# Reshaping a nanobody against a Paenibacillus acyl carrier-related protein

The target was an acyl carrier-related protein from a Paenibacillus peptide maturation system, possibly a single domain of it. Its site was a largely helical, hydrophobic surface with charged residues alongside. Every structure and binding effect here came from computation rather than measurement.

Target: MDLDQVREEINEIVFDVMGMDKNKLKDENYFYEDLLGEAMQFSPRDLLVLFVHIEERLQIQIPEADILNGCFNSLDRIHSTVCRIIQEKRIKELV

Starting nanobody: QVQLAETGGGLVQPGGARTLSCAASESGLRFLVMGWYRQAPGKPRELVAEIFLFGATTYGDSLKGRFTISRDNAANTVNLQMNNLAPEDTALYYCNALVYSNGEFTDYWGQGTQVTVSS

Predicted structure:
Amino acid sequence: MDLDQVREEINEIVFDVMGMDKNKLKDENYFYEDLLGEAMQFSPRDLLVLFVHIEERLQIQIPEADILNGCFNSLDRIHSTVCRIIQEKRIKELV
Amino acid sequence: QVQLAETGGGLVQPGGARTLSCAASESGLRFLVMGWYRQAPGKPRELVAEIFLFGATTYGDSLKGRFTISRDNAANTVNLQMNNLAPEDTALYYCNALVYSNGEFTDYWGQGTQVTVSS
């Protein structure tokens, strides 16, 4: 998967899982918002469902260290973590 | 196969405190949620507290402020601090852990530990 497509794929997953408005998902003001916060209003179970669907649909495994370090705090954190993992996987496959 | 071992139950006086602990025996599994449920005789099992891998917590509606859940991810251990206990807290307390594998969420349950608050 190209890194340019990662944000769109994550947004599709969030739309499919949560039903969140795609225009809101593209808005930079929401990209940095705390997912459990008042603006985004995810529940902890919503994050759990989002987490497992990201791993399955993108065929990645997110290290526990990234999770404990807050990679699911916001869409921008998820995006940067997923991009890193995909890039690392691409480099490993080329070697 | 996950096995959950509860400790910390027993008899306690009203207004007392008690800490329940639960350790998971399986390594290599990612426990997405760990928590505590309770069941008094003739009542349905109800949520007491749960803590997510992400660190978020959820408490049963009637327990707000008296109980605190914490988790040690390295040890796969979950603890429940119970304060200001009352006779209505008398129940069998079950440890629960949630795993996702092979496209499915699976709950594992401990055998339960009895907490009895004397009247």

Numbering runs sequentially along each chain, not by an antibody scheme. All changes were made in the binder, whose three variable loops are CDR1, CDR2 and CDR3.

In the starting model, the binder's Leu32, Phe52 and Phe54 covered the target's hydrophobic surface around Leu48. Binder Arg30 formed a salt bridge with target Glu55, and binder Tyr100 hydrogen-bonded to target Glu56.

## Tryptophan in place of Leu32

This CDR1 variant was predicted to bind about as well as the running best, the starting nanobody, and was not kept. Tryptophan retained target Leu48 and Phe51 and reached Ile67, but binder Phe54 lost target Leu48, Phe51 and Phe72. The larger ring seemingly gained surface at its neighbor's expense.

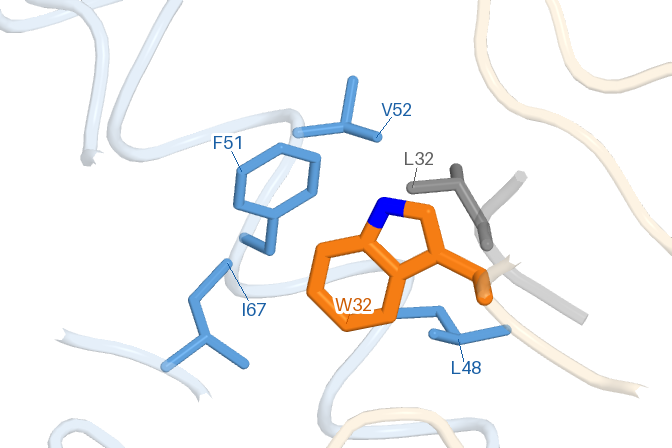
Tryptophan in place of Leu32 with target Leu48, Phe51, Val52 and Ile67; old side chains are gray, new ones orange and target residues blue. In every panel, a dashed line is a polar contact in that particular model; some don't hold up in repeat predictions, and the text doesn't count them.

## Arginine in place of Phe52, aspartate in place of Tyr100

Together these changes seemed to diminish predicted affinity sharply, and no reliable pose emerged. In CDR2, Phe52 had lain against target Pro44, Arg45 and Leu48; in CDR3, Tyr100 had met target Val52 and Glu56. Each new charge would face a like charge, a plausible cause.

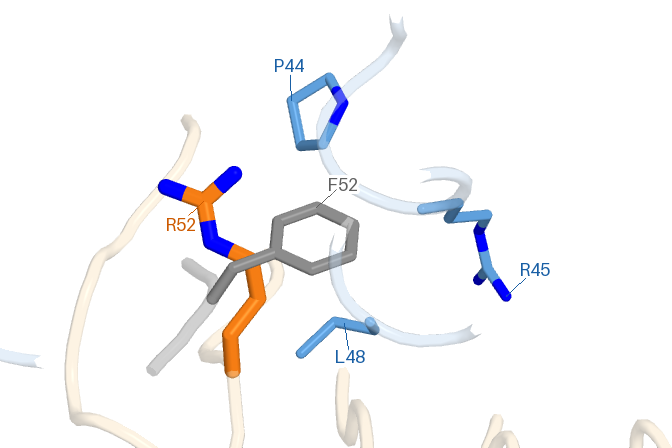
Arginine in place of Phe52, with target Pro44, Arg45 and Leu48.

## Arginine in place of Glu50, tryptophan in place of Phe52, leucine in place of Gly103, isoleucine in place of Phe105

This design, altered in CDR2 and CDR3, fell far short of the running best in the prediction and had no trustworthy pose. Arginine may have repelled target Arg45, which Glu50 had grazed, and Phe105's ring no longer covered target Val52. No single change could be blamed.

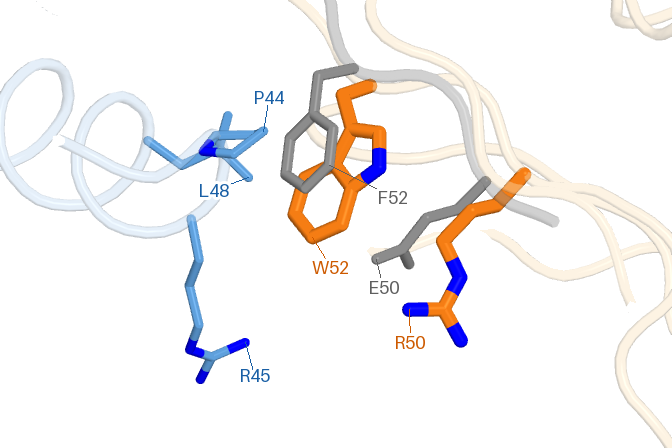
Tryptophan in place of Phe52 and arginine in place of Glu50, with target Pro44, Arg45 and Leu48.

## Aspartate in place of Leu32, tryptophan in place of Phe54

Against the target, this variant was predicted to perform worse than the running best. The pose shifted, and binder Trp54 in CDR2 gave up target Leu47, Leu48 and Phe72 for Leu68 and a hydrogen bond to Glu64. Binder Asp32 lost target Phe51 and left a carboxylate against Leu48, probably a costly place for charge.

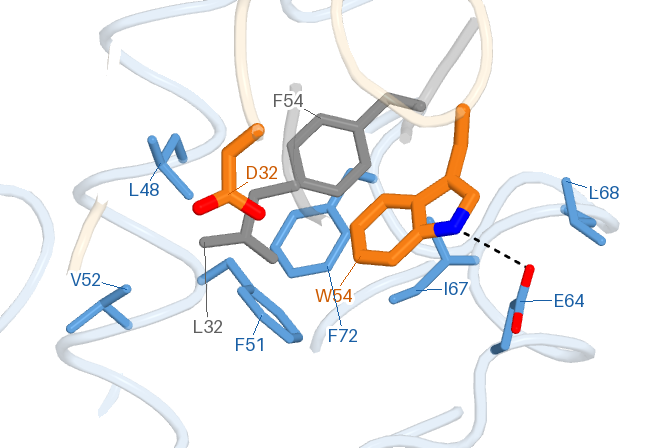
Tryptophan in place of Phe54 and aspartate in place of Leu32, with target Leu48, Phe51, Glu64, Ile67 and Leu68.

## Phenylalanine in place of Leu32, leucine in place of Phe54 and Ala56, arginine in place of Tyr100

Modelled binding was much weaker than for the running best, with no dependable pose. All these positions had touched the target. Losing Phe54's broad contact with target Leu47, Leu48, Phe51, Ile67 and Phe72 was one possible cause among several.

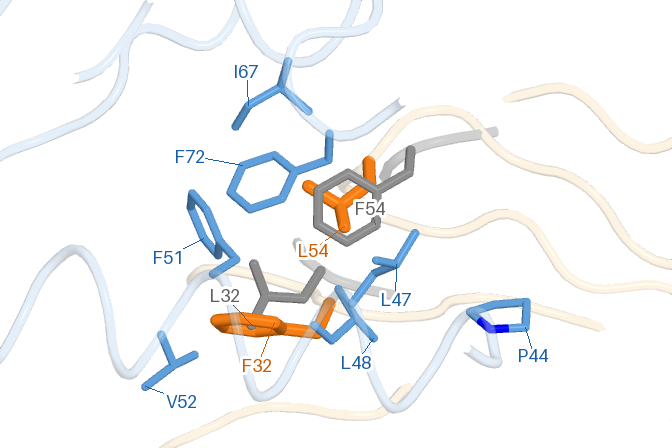
Leucine in place of Phe54 and phenylalanine in place of Leu32, with target Leu47, Leu48, Phe51, Ile67 and Phe72.

## Tyrosine in place of Val33

This CDR1 variant was expected to bind less tightly than the running best. Valine had brushed target Leu48, and tyrosine merely brushed Leu48 and Arg45. The added bulk bought no real packing, though the contacts did not explain the decline.

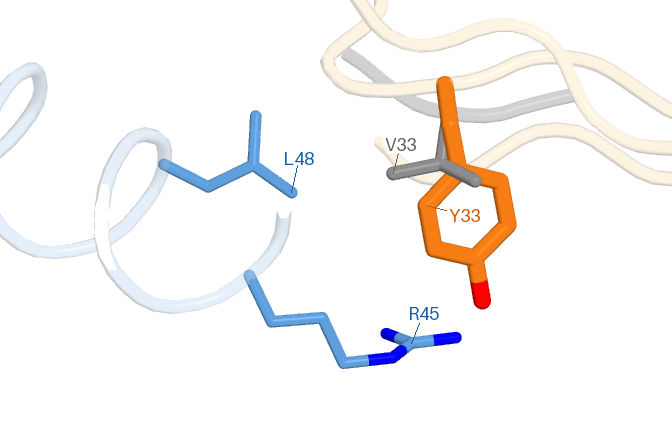
Tyrosine in place of Val33, with target Arg45 and Leu48.

## Isoleucine in place of Glu50

Isoleucine at this CDR2 position seemed to lower predicted affinity. It made no stable target contact, whereas glutamate had just reached target Arg45. Even that glancing approach probably supplied useful charge attraction.

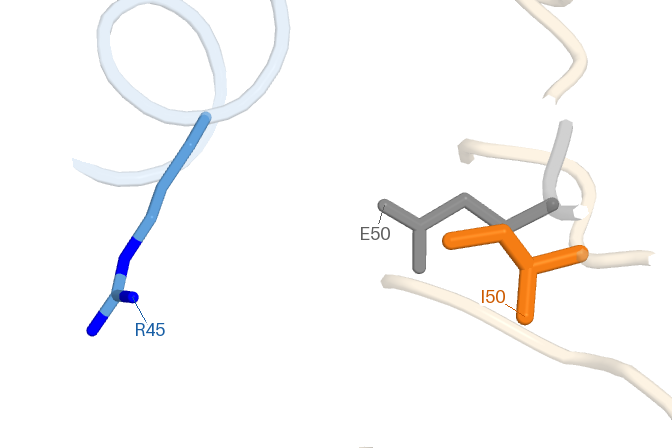
Isoleucine in place of Glu50, with target Arg45.

## Methionine in place of Leu98, valine in place of Tyr100

With these CDR3 changes, the modelled binder underperformed the running best. Methionine, like leucine, only skimmed the target near Leu48. Valine, short and lacking a hydroxyl, lost both the packing on target Val52 and the hydrogen bond to Glu56, the likelier cost.

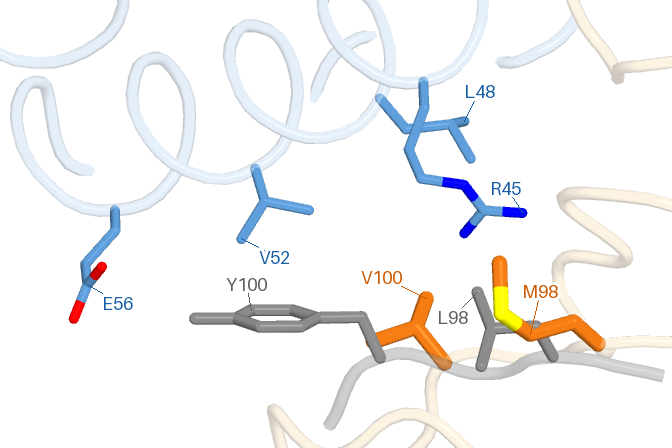
Valine in place of Tyr100 and methionine in place of Leu98, with target Arg45, Leu48, Val52 and Glu56.

## Isoleucine in place of Leu53

This CDR2 variant was predicted to perform better and became the running best. Leucine had touched target Glu64 and Ile67; isoleucine kept only Ile67. Its branching may have fitted that hydrophobic neighbor better, but the contacts alone did not account for the gain.

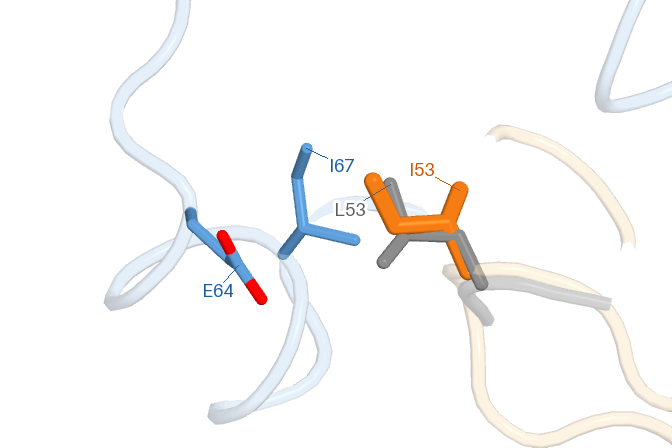
Isoleucine in place of Leu53, with target Glu64 and Ile67.

## Methionine in place of Leu32, leucine in place of Ile53, valine in place of Phe54, leucine in place of Tyr100

Computed binding was weaker than for the running best. In a shifted pose, binder Met32 left the interface, Val54 reached only target Leu68, and binder Leu100 kept target Val52 without bonding to Glu56. Smaller aliphatic side chains apparently could not stand in for the rings.

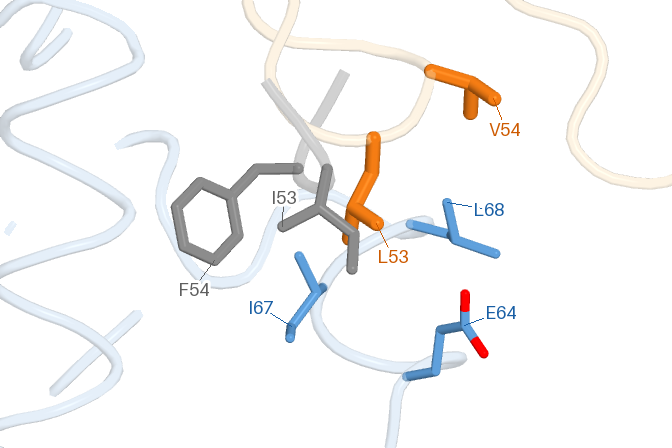
Valine in place of Phe54 and leucine in place of Ile53, with target Glu64, Ile67 and Leu68 and the old binder laid onto the new pose.

## Tryptophan in place of Ile53, leucine in place of Phe54

This CDR2 variant was expected to bind far less tightly than the running best. Tryptophan lost target Ile67 and scarcely reached Glu64, while leucine moved to target Glu64, Ile67 and Leu68. Binder Leu32 also lost target Leu48 and Phe51, suggesting that the central packing had been disrupted.

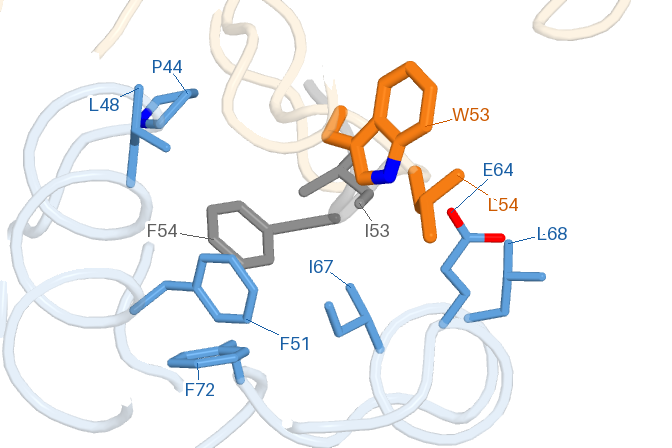
Leucine in place of Phe54 and tryptophan in place of Ile53, with target Leu48, Phe51, Glu64, Ile67 and Leu68.

## Glutamate in place of Ser101

This CDR3 change seemed to leave predicted affinity intact and was not kept. Neither side chain steadily touched the target. A hydrogen bond from binder framework Asn73 to target Glu64 disappeared without evident cost.

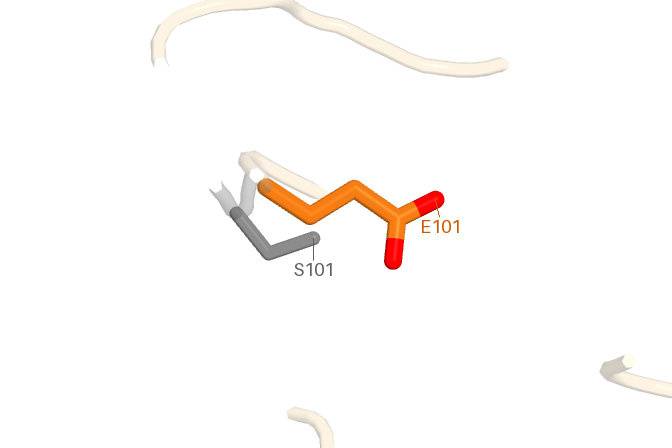
Glutamate in place of Ser101, with no target residue close enough to draw.

## Tyrosine in place of Phe31, glycine in place of Asn102

In the prediction this design outperformed the running best, and replaced it. Phe31 in CDR1 had made no lasting contact. In a shifted pose, tyrosine lay against target Leu48, Phe51 and Val52 and hydrogen-bonded to Glu55, while binder Leu32 withdrew from that surface. The new hydroxyl offered a plausible explanation, although glycine, out of contact in CDR3, could have helped through loop shape.

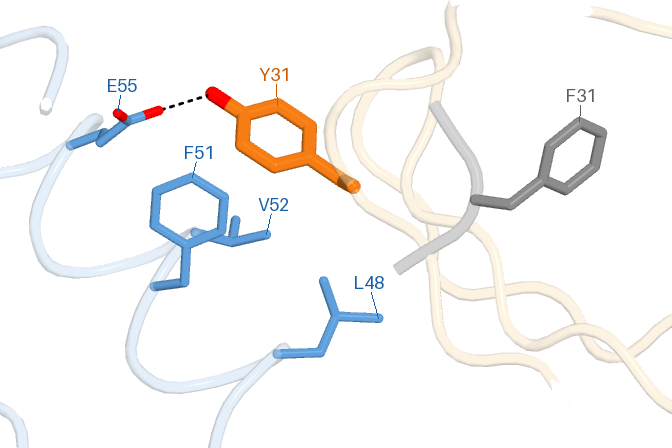
Tyrosine in place of Phe31, with target Leu48, Phe51, Val52 and Glu55 and the old binder laid onto the new pose.

## Tryptophan in place of Tyr100

Against the target, this variant was predicted to do worse than the running best. Tryptophan kept target Val52 but lost Glu56, and binder Tyr31 slipped off target Leu48. In this setting, the larger ring apparently did not repay the lost hydrogen bond.

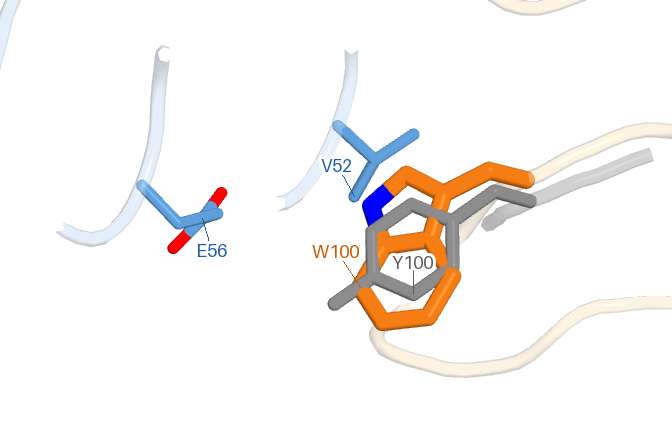
Tryptophan in place of Tyr100, with target Val52 and Glu56.

## Methionine in place of Tyr31, alanine in place of Tyr100

Modelled binding was far weaker than for the running best. The pose shifted, methionine held no stable contact, and alanine only grazed target Val52. Removing both rings and their hydrogen bonds to target Glu55 and Glu56 probably explained the drop.

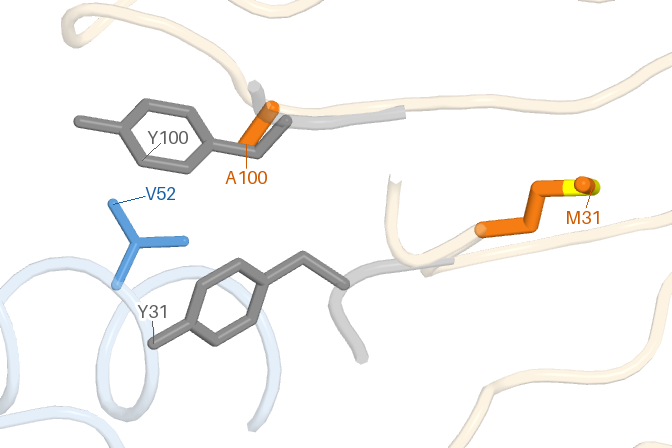
Methionine in place of Tyr31 and alanine in place of Tyr100, with target Val52 and the old binder laid onto the new pose.

## Isoleucine in place of Ala56 and Val99, tryptophan in place of Tyr100, valine in place of Thr106

This variant was expected to bind more tightly and became the running best. In CDR2, isoleucine packed against target Leu36 and Pro44, which alanine had only brushed. Tryptophan traded target Glu56 for His53 while keeping Val52; binder Ile99 and Val106 in CDR3 made no steady contact. The pose shifted, with binder Leu32 reclaiming target Leu48 and Phe51 from Tyr31. Since tryptophan alone had been unfavorable, the gain presumably depended on the accompanying changes.

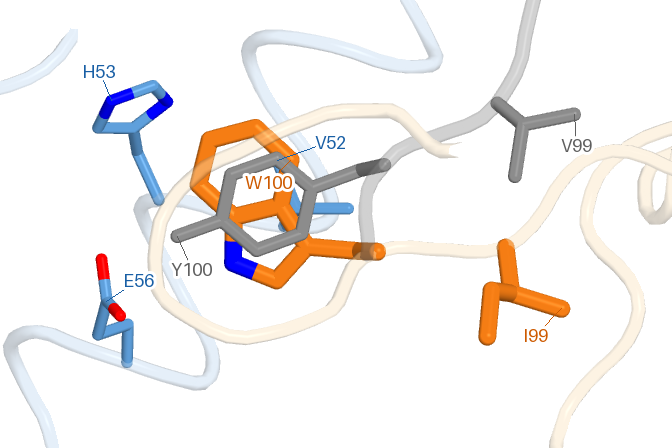
Tryptophan in place of Tyr100 and isoleucine in place of Val99, with target Val52, His53 and Glu56.

## The resulting nanobody

That last design was the overall best, predicted to bind far better than the start and with a confidently modelled interface. It carried Tyr31, Ile53, Ile56, Ile99, Trp100, Gly102 and Val106.

Final sequence: QVQLAETGGGLVQPGGARTLSCAASESGLRYLVMGWYRQAPGKPRELVAEIFIFGITTYGDSLKGRFTISRDNAANTVNLQMNNLAPEDTALYYCNALIWSGGEFVDYWGQGTQVTVSS

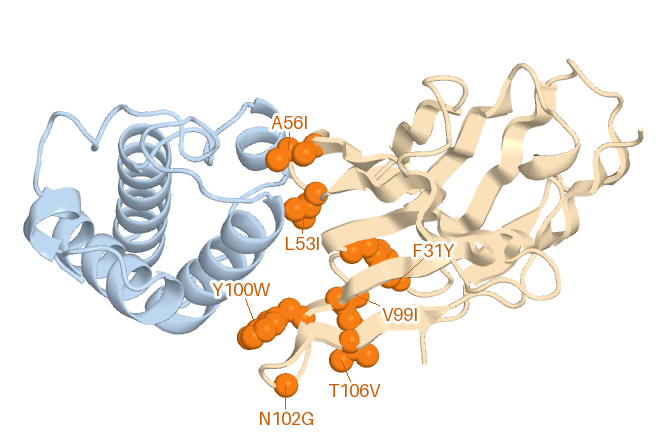
The final complex, with the target pale blue, the binder pale orange and side chains differing from the start as orange spheres.

## What this target wants from a binder

The predictions favored hydrophobic cover over the target's Pro44, Leu48, Phe51, Val52 and Ile67. In the binder, Phe52, Phe54 and Phe105 supplied rings, while Leu32, Ile53 and Ile56 supplied aliphatic packing. Position 100 suited a large aromatic, with the choice of tyrosine or tryptophan depending on context. Around that core, the models favored complementary charges: binder Arg30 against target Glu55, and binder Glu50 against target Arg45.

The predictions argued against tyrosine at binder position 33 and against removing Glu50's charge. Designs that replaced Phe52 or Phe54, put aspartate at 32, or made position 100 non-aromatic all fared worse, although those changes were only tried in combination.